# Designing an antibody against a FlgN family protein

The target is a FlgN family protein from Desulfurobacterium thermolithotrophum, or possibly one domain of it. The site is a largely helical surface where hydrophobic side chains lie among charged ones.

Target sequence: MDVIKVLENFKSLLIKEKSLLIKGVIDEETTNELSQLEKKKLDILSELSQLDVKALKQYSSLLREIEQLNKEIESLILNNLHFIESILKEIFPERETVYGSDGKNLGEVSIFNRKI

The binder is an antibody Fv, starting from this design: VH: QVQLQESGPGLVKPSETLSLTCTVSGGSIILSFVSWGWIRQPPGKGLEWIGSIYSSRRANYNPSLKSRVTISVDTSKNQFSLKMNSMTAADTAVYYCARARLNLLGGDGISLGDHIDYWGQGTLVTVSS VL: QSALTQPPSVSGAPGQRVAISCTGSSANIGSGYGVHWYQQLPRTAPKLLIYGSSLRASGVPDRFSGSQSGTSASLVITGLQPEDEADYFCQSYDSSSRSLVFGTGTKVTVL

The prefixes H: and L: mark the binder's heavy and light chains, and residues without a prefix belong to the target. Numbering runs sequentially along each chain, not by an antibody scheme. All structures and effects on binding are computational predictions, not measurements. Each variant is made from the baseline, the best design so far, and compared with it.

## Variant 1

What does H:Phe33→Val, in CDR-H1, do to predicted binding?

Result: Predicted affinity falls. The phenylalanine rests against Phe10, Leu45 and Asn70, whereas the valine variant cannot be placed reliably on the target. Valine is hydrophobic too, but probably too short to cover the patch that the ring spans. The baseline stays.

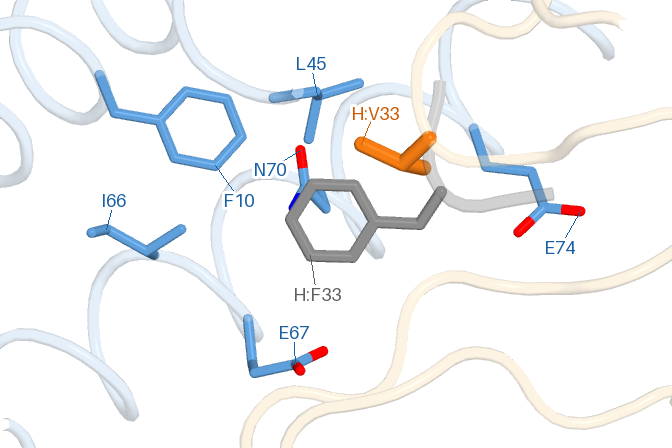
H:Phe33→Val near Phe10, Leu45 and Asn70, with the old side chain in gray, the new one in orange and target residues in blue. Here and below, any dashes link polar atoms that lie close in one sampled model; the description keeps to bonds found in a majority of the models.

## Variant 2

How does the design respond to L:Ser31→Tyr, in CDR-L1?

Result: Predicted affinity is essentially unchanged. Serine only grazes Val53, and tyrosine merely brushes Leu51, Asp52 and Val53. The binder shifts, and H:Ser56 loses its packing on Leu42. The larger side chain finds no snug fit at this edge and is not kept.

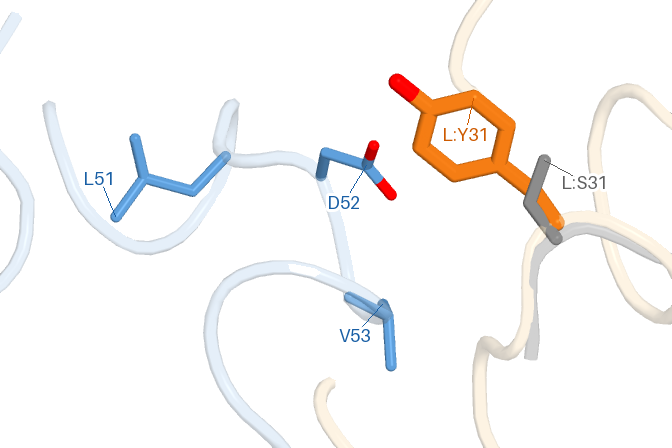
L:Ser31→Tyr beside Leu51, Asp52 and Val53, with the old binder laid onto the new pose.

## Variant 3

What follows from H:Gly26→Met, in CDR-H1?

Result: The replacement is predicted to be harmless, though no help. Neither residue holds a lasting contact with the target, so methionine has nothing evident to offer. Again the pose moves and H:Ser56 comes away from Leu42. Glycine stays.

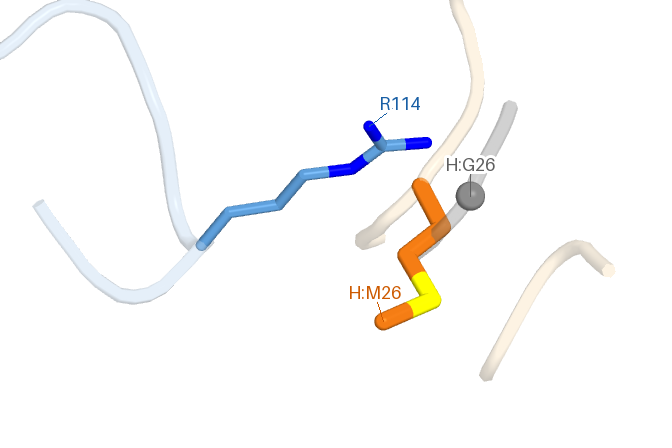
H:Gly26→Met, shown with Arg114.

## Variant 4

How does H:Arg58→His, in CDR-H2, fare?

Result: The modelled interaction gets weaker. Arginine makes only glancing contact with Asp43, yet with histidine no dependable binding pose emerges. Histidine is shorter and mostly neutral, so it may forfeit an attraction to that acidic side chain. Arginine is retained.

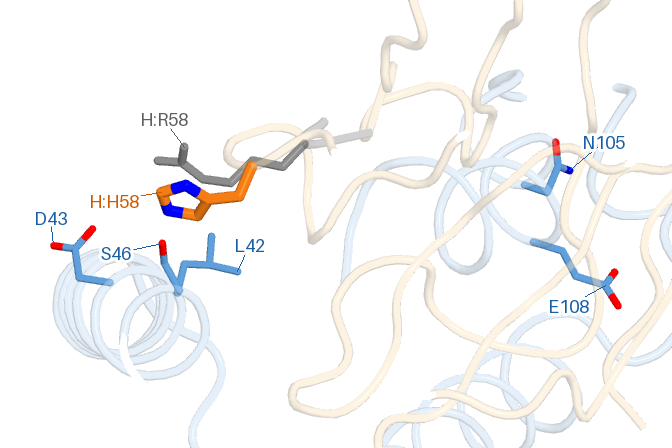
H:Arg58→His near Leu42, Asp43 and Ser46.

## Variant 5

What is the effect of H:Leu104→Tyr, in CDR-H3?

Result: This variant is a poorer predicted binder. Leucine lies against Glu67 and also forms a backbone hydrogen bond with it; with tyrosine, the binder's placement becomes uncertain. A large, rigid ring may not fit as the leucine does. The baseline is unchanged.

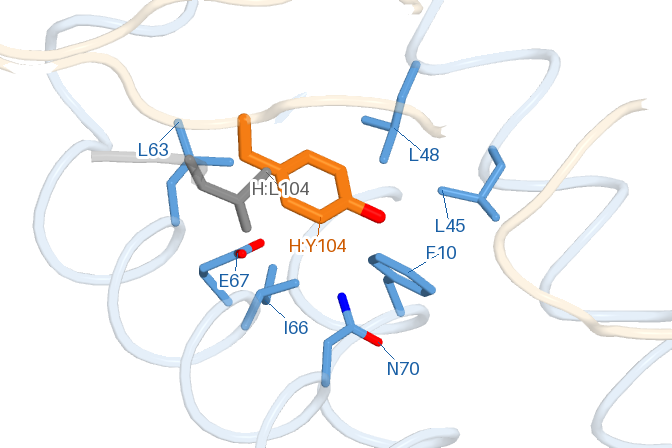
H:Leu104→Tyr among Leu45, Leu63, Ile66 and Glu67.

## Variant 6

What happens with H:Phe33→Ser/H:Ser56→Val/H:Leu105→Tyr, spread over the heavy-chain CDRs?

Result: Predicted affinity drops, and no reliable pose remains. In the baseline, H:Phe33 covers Phe10, Leu45 and Asn70, H:Ser56 meets Leu42, and H:Leu105 packs along Leu63, Arg64 and Glu67. Losing the phenylalanine ring is a plausible cause, given variant 1, but the replacements cannot be separated here. None is kept.

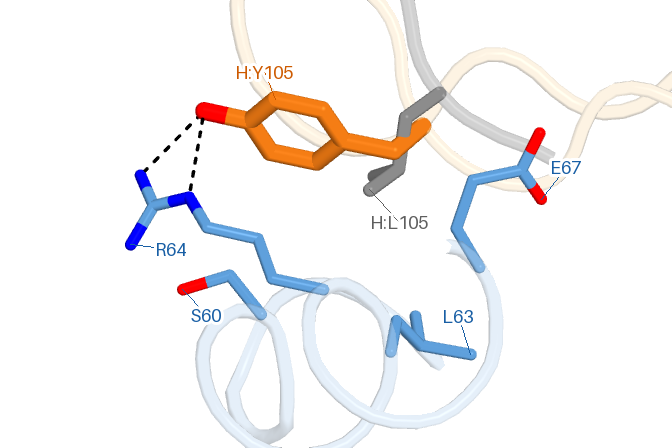
H:Leu105→Tyr beside Ser60, Leu63, Arg64 and Glu67.

## Variant 7

What does H:Ile110→Val, in CDR-H3, do to the prediction?

Result: Predicted affinity rises. Isoleucine touches Val53, Leu56, Lys57 and Ser60. Valine keeps Leu56, Lys57 and Ser60 but exchanges Val53 for Leu63. It has the same branched, hydrophobic character with one carbon fewer, which may let the loop settle better along the helix. This variant becomes the baseline.

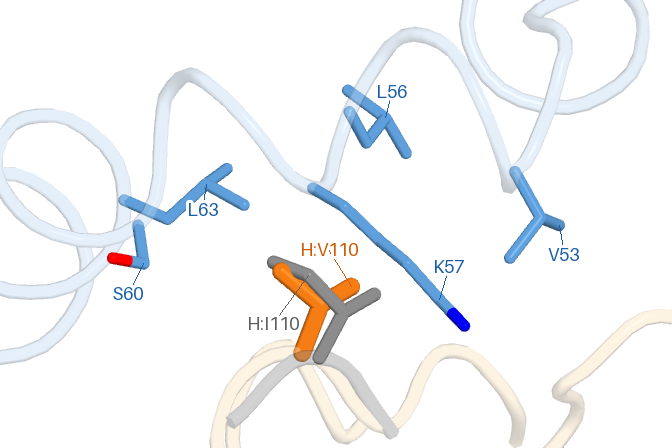
H:Ile110→Val with Val53, Leu56, Lys57, Ser60 and Leu63.

## Variant 8

How does the design respond to H:Ile30→Val/H:Arg101→Leu/H:Leu105→Phe, in CDR-H1 and CDR-H3?

Result: The combination is predicted to be harmful, and its pose is uncertain. In the baseline, H:Ile30 skims Ile77, H:Arg101 forms a salt bridge with Glu74, and H:Leu105 lies along Ser60, Leu63, Arg64 and Glu67. Leucine cannot supply the charge for that bridge, and phenylalanine may crowd the helix, but neither effect is isolated. The baseline stands.

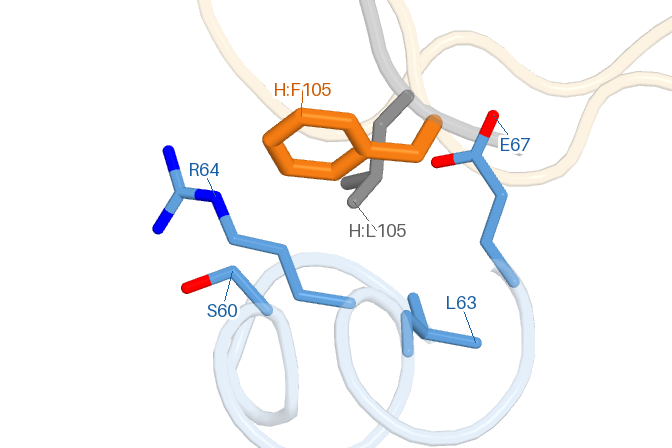
H:Leu105→Phe beside Ser60, Leu63, Arg64 and Glu67.

## Variant 9

What comes of H:Ile30→Ser, in CDR-H1?

Result: The modelled interaction weakens, with no trustworthy pose. The isoleucine's faint contact with Ile77 hardly explains this. Its hydrophobic bulk might instead support the loop that carries H:Phe33. Isoleucine stays.

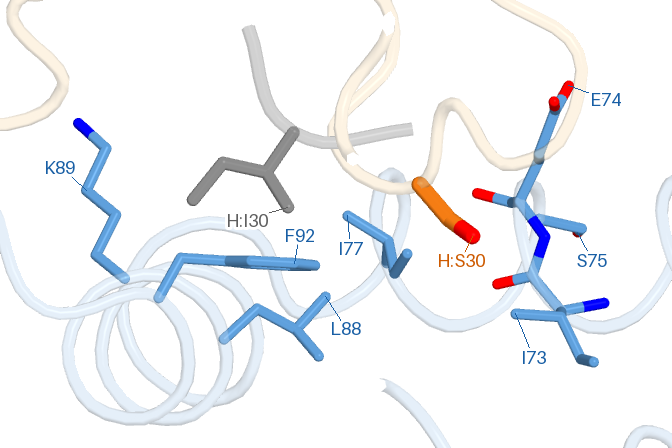
H:Ile30→Ser near Glu74, Ile77, Leu88 and Lys89, with the variant laid onto the earlier design's pose.

## Variant 10

What does H:Leu105→Tyr, in CDR-H3, do on its own?

Result: Predicted affinity falls. Leucine fits along Ser60, Leu63, Arg64 and Glu67 and makes a backbone hydrogen bond to Glu67, while the tyrosine variant has no convincing placement. Together with variants 6 and 8, this suggests that the spot suits an aliphatic side chain better than a ring. Leucine is retained.

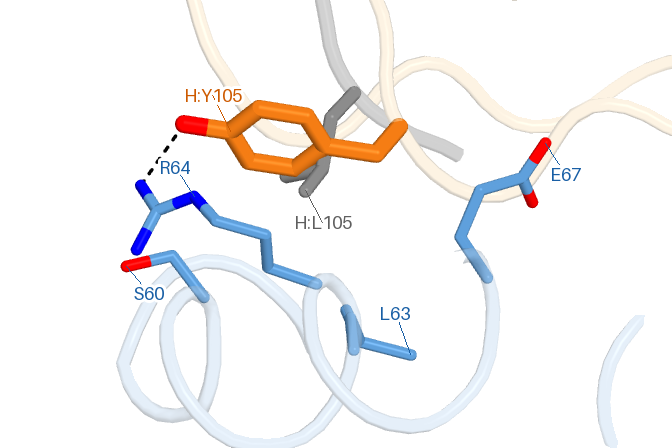
H:Leu105→Tyr, shown with Ser60, Leu63, Arg64 and Glu67.

## Variant 11

How does H:Ser56→Asn, in CDR-H2, fare?

Result: This variant is a better predicted binder. Both residues pack against Leu42, and the binder shifts its position. Asparagine is still polar but somewhat larger, and may suit the rim of this hydrophobic patch, although no new contact accounts for the gain. It joins H:Val110 in the baseline.

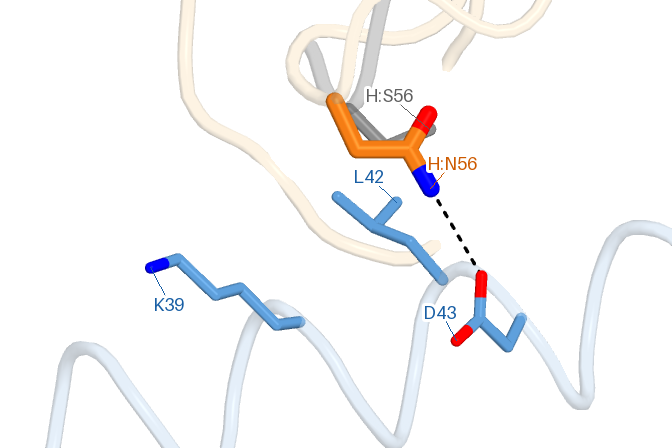
H:Ser56→Asn near Lys39, Leu42 and Asp43, with the old binder laid onto the new pose.

## Variant 12

What follows from H:Asn56→Arg/L:Gly32→Leu/L:Arg98→Leu, in CDR-H2, CDR-L1 and CDR-L3?

Result: The modelled interaction gets weaker. The pose shifts, and H:Arg56 meets Phe92 where asparagine met Leu42. L:Leu32 packs on Val53 and Lys57, where glycine only grazed Val53, and L:Leu98 lacks the arginine's light touch on Gln50. Elsewhere, H:Leu104 gains Leu63, but H:Ser32 loses a hydrogen bond to Glu38.

The added packing apparently fails to offset the disturbance around Glu38 and Leu42, though no single replacement can be blamed. None is carried forward.

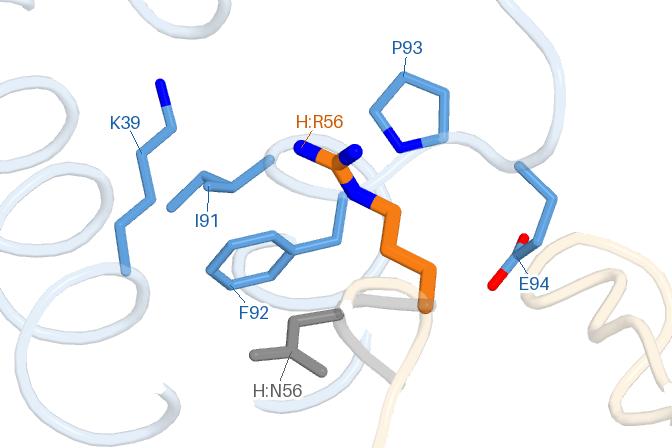
H:Asn56→Arg near Lys39, Ile91 and Phe92, with the old binder laid onto the new pose.

## Variant 13

What is the effect of H:Gly106→Ser, in CDR-H3?

Result: The replacement is predicted to be harmful. Neither residue makes steady contact with the target, but the pose changes and neighboring H:Leu105 loses its backbone hydrogen bond to Glu67. Glycine can adopt backbone angles that are costly for serine, so the effect probably comes through loop shape. Glycine stays.

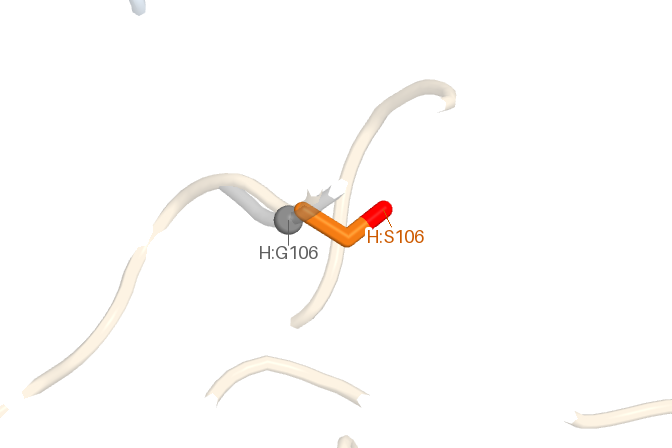
H:Gly106→Ser, with the old binder laid onto the new pose and no target residue close enough to draw.

## Variant 14

What happens with H:Ser28→Pro/H:Asn103→Ser/L:Tyr93→Arg, in CDR-H1, CDR-H3 and CDR-L3?

Result: Predicted affinity rises sharply. H:Pro28 packs on Leu81, where serine had no lasting contact. L:Arg93 hydrogen-bonds to the backbone of Ser49, a residue the tyrosine only brushed. H:Ser103, like the asparagine before it, just grazes Glu67. As the binder shifts, H:Ser32 gains packing on Lys41 and Leu42, and H:Leu104 on Ile66, while H:Leu105 gives up both its packing and its hydrogen bond with Glu67.

Proline offers a rigid hydrophobic surface and arginine a long-reaching hydrogen-bond donor, so both may help, but the credit belongs to the set. All three enter the baseline.

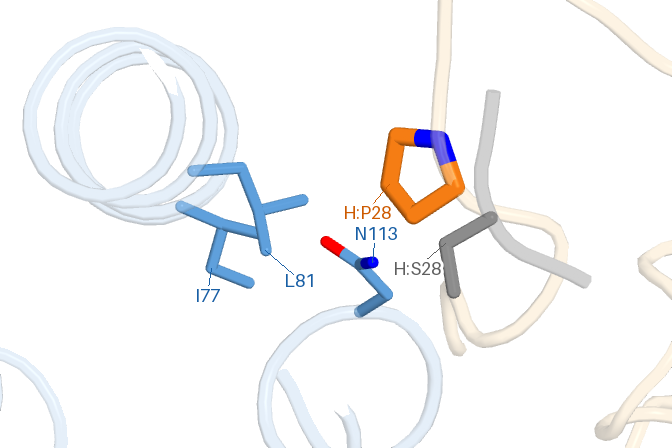
H:Ser28→Pro near Ile77, Leu81 and Asn113.

## Variant 15

How does the design respond to H:Leu104→Phe, in CDR-H3?

Result: The variant is a poorer predicted binder. Leucine packs on Ile66 and Glu67. Phenylalanine keeps the backbone hydrogen bond to Glu67 but reaches Leu45, Leu48, Leu56 and Leu63 instead. H:Leu105 regains Glu67, yet H:Leu31 loses Glu74, H:Leu102 loses Leu45 and H:Val110 loses Val53.

The ring seems to win its hydrophobic contacts at the expense of other binder residues, consistent with tyrosine's poor showing here. Leucine remains.

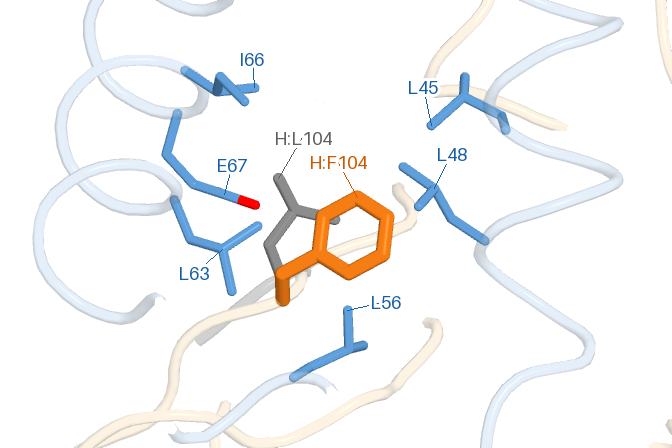
H:Leu104→Phe among Leu45, Leu48, Leu56, Leu63, Ile66 and Glu67.

## Variant 16

What does L:Gly32→Ile, in CDR-L1, do to predicted binding?

Result: The modelled interaction gets much weaker. Glycine sits just within reach of Val53, and with isoleucine the complex has no reliable pose. A bulky side chain may crowd the target or strain the loop. Leucine here was also part of a setback, in variant 12, although that design still had a defined pose. Glycine is kept.

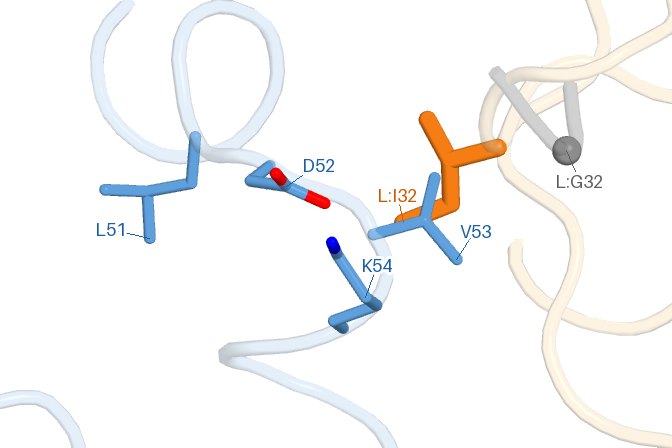
L:Gly32→Ile near Leu51, Asp52, Val53 and Lys54, with the variant laid onto the earlier design's pose.

## Variant 17

What comes of H:Arg57→Gly, in CDR-H2?

Result: Predicted affinity holds about level. This arginine formed a salt bridge with Glu96 in the starting design, but has no steady target contact in the baseline, and neither does glycine. Removing it therefore seems to cost little. The baseline is unchanged.

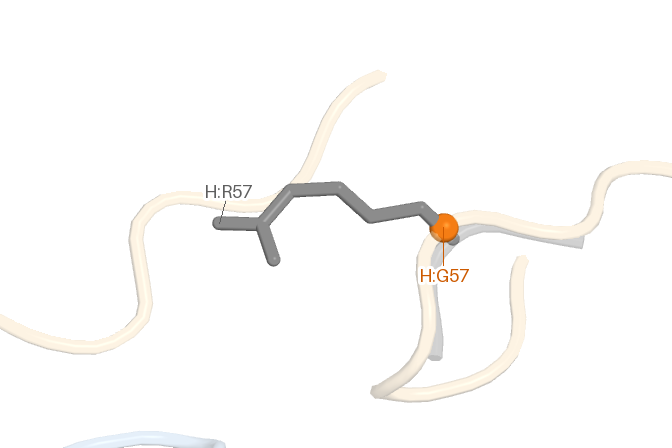
H:Arg57→Gly, with no target residue close enough to draw.

## The best design

Variant 14 is the best overall, carrying H:Ser28→Pro/H:Ser56→Asn/H:Asn103→Ser/H:Ile110→Val/L:Tyr93→Arg. It is a far better predicted binder than the starting design, and its interface is modelled with confidence.

Final sequence: VH: QVQLQESGPGLVKPSETLSLTCTVSGGPIILSFVSWGWIRQPPGKGLEWIGSIYSNRRANYNPSLKSRVTISVDTSKNQFSLKMNSMTAADTAVYYCARARLSLLGGDGVSLGDHIDYWGQGTLVTVSS VL: QSALTQPPSVSGAPGQRVAISCTGSSANIGSGYGVHWYQQLPRTAPKLLIYGSSLRASGVPDRFSGSQSGTSASLVITGLQPEDEADYFCQSRDSSSRSLVFGTGTKVTVL

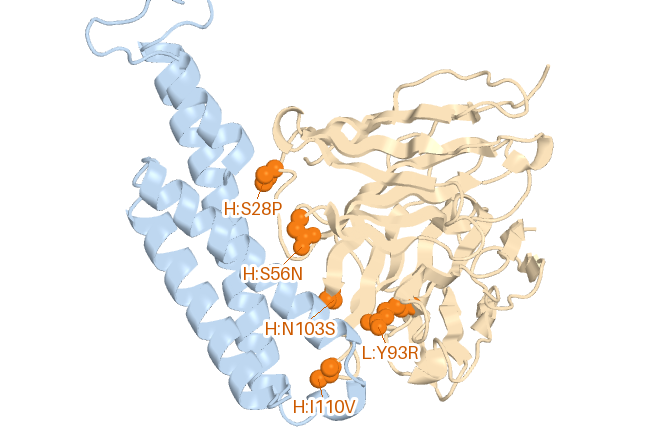
The whole final complex, with the target in pale blue, the binder in pale orange and side chains that differ from the start as orange spheres.

## What this target wants from a binder

The predictions favor a hydrophobic center with closely matched side-chain sizes. H:Phe33 supplies a ring against Phe10, Leu45 and Asn70. CDR-H3 contributes aliphatic residues: H:Leu102 on Leu45, H:Leu104 on Ile66 and Glu67, H:Leu105 on Leu63 and Arg64, and the compact H:Val110 along the helix from Val53 to Leu63. Farther out, H:Pro28 meets Leu81, H:Tyr54 meets Leu42 and L:Tyr33 meets Val53.

Around this center, the favored design places positive charges opposite acidic residues, with salt bridges from H:Arg58 to Asp43 and H:Arg101 to Glu74. H:Ser32 hydrogen-bonds to Glu38 and Lys41, L:Arg93 to the Ser49 backbone, and the H:Leu104 backbone to Glu67. The small, polar H:Asn56 suits the edge of Leu42. Several of these roles rest on modelled contacts or combined replacements alone.

The predictions argue against shrinking H:Phe33, replacing H:Ile30 with serine or H:Arg58 with histidine, and putting aromatic rings at H:Leu104 or H:Leu105. They also favor keeping H:Gly106 and L:Gly32, which have little or no target contact but probably give their loops the shape and room they need.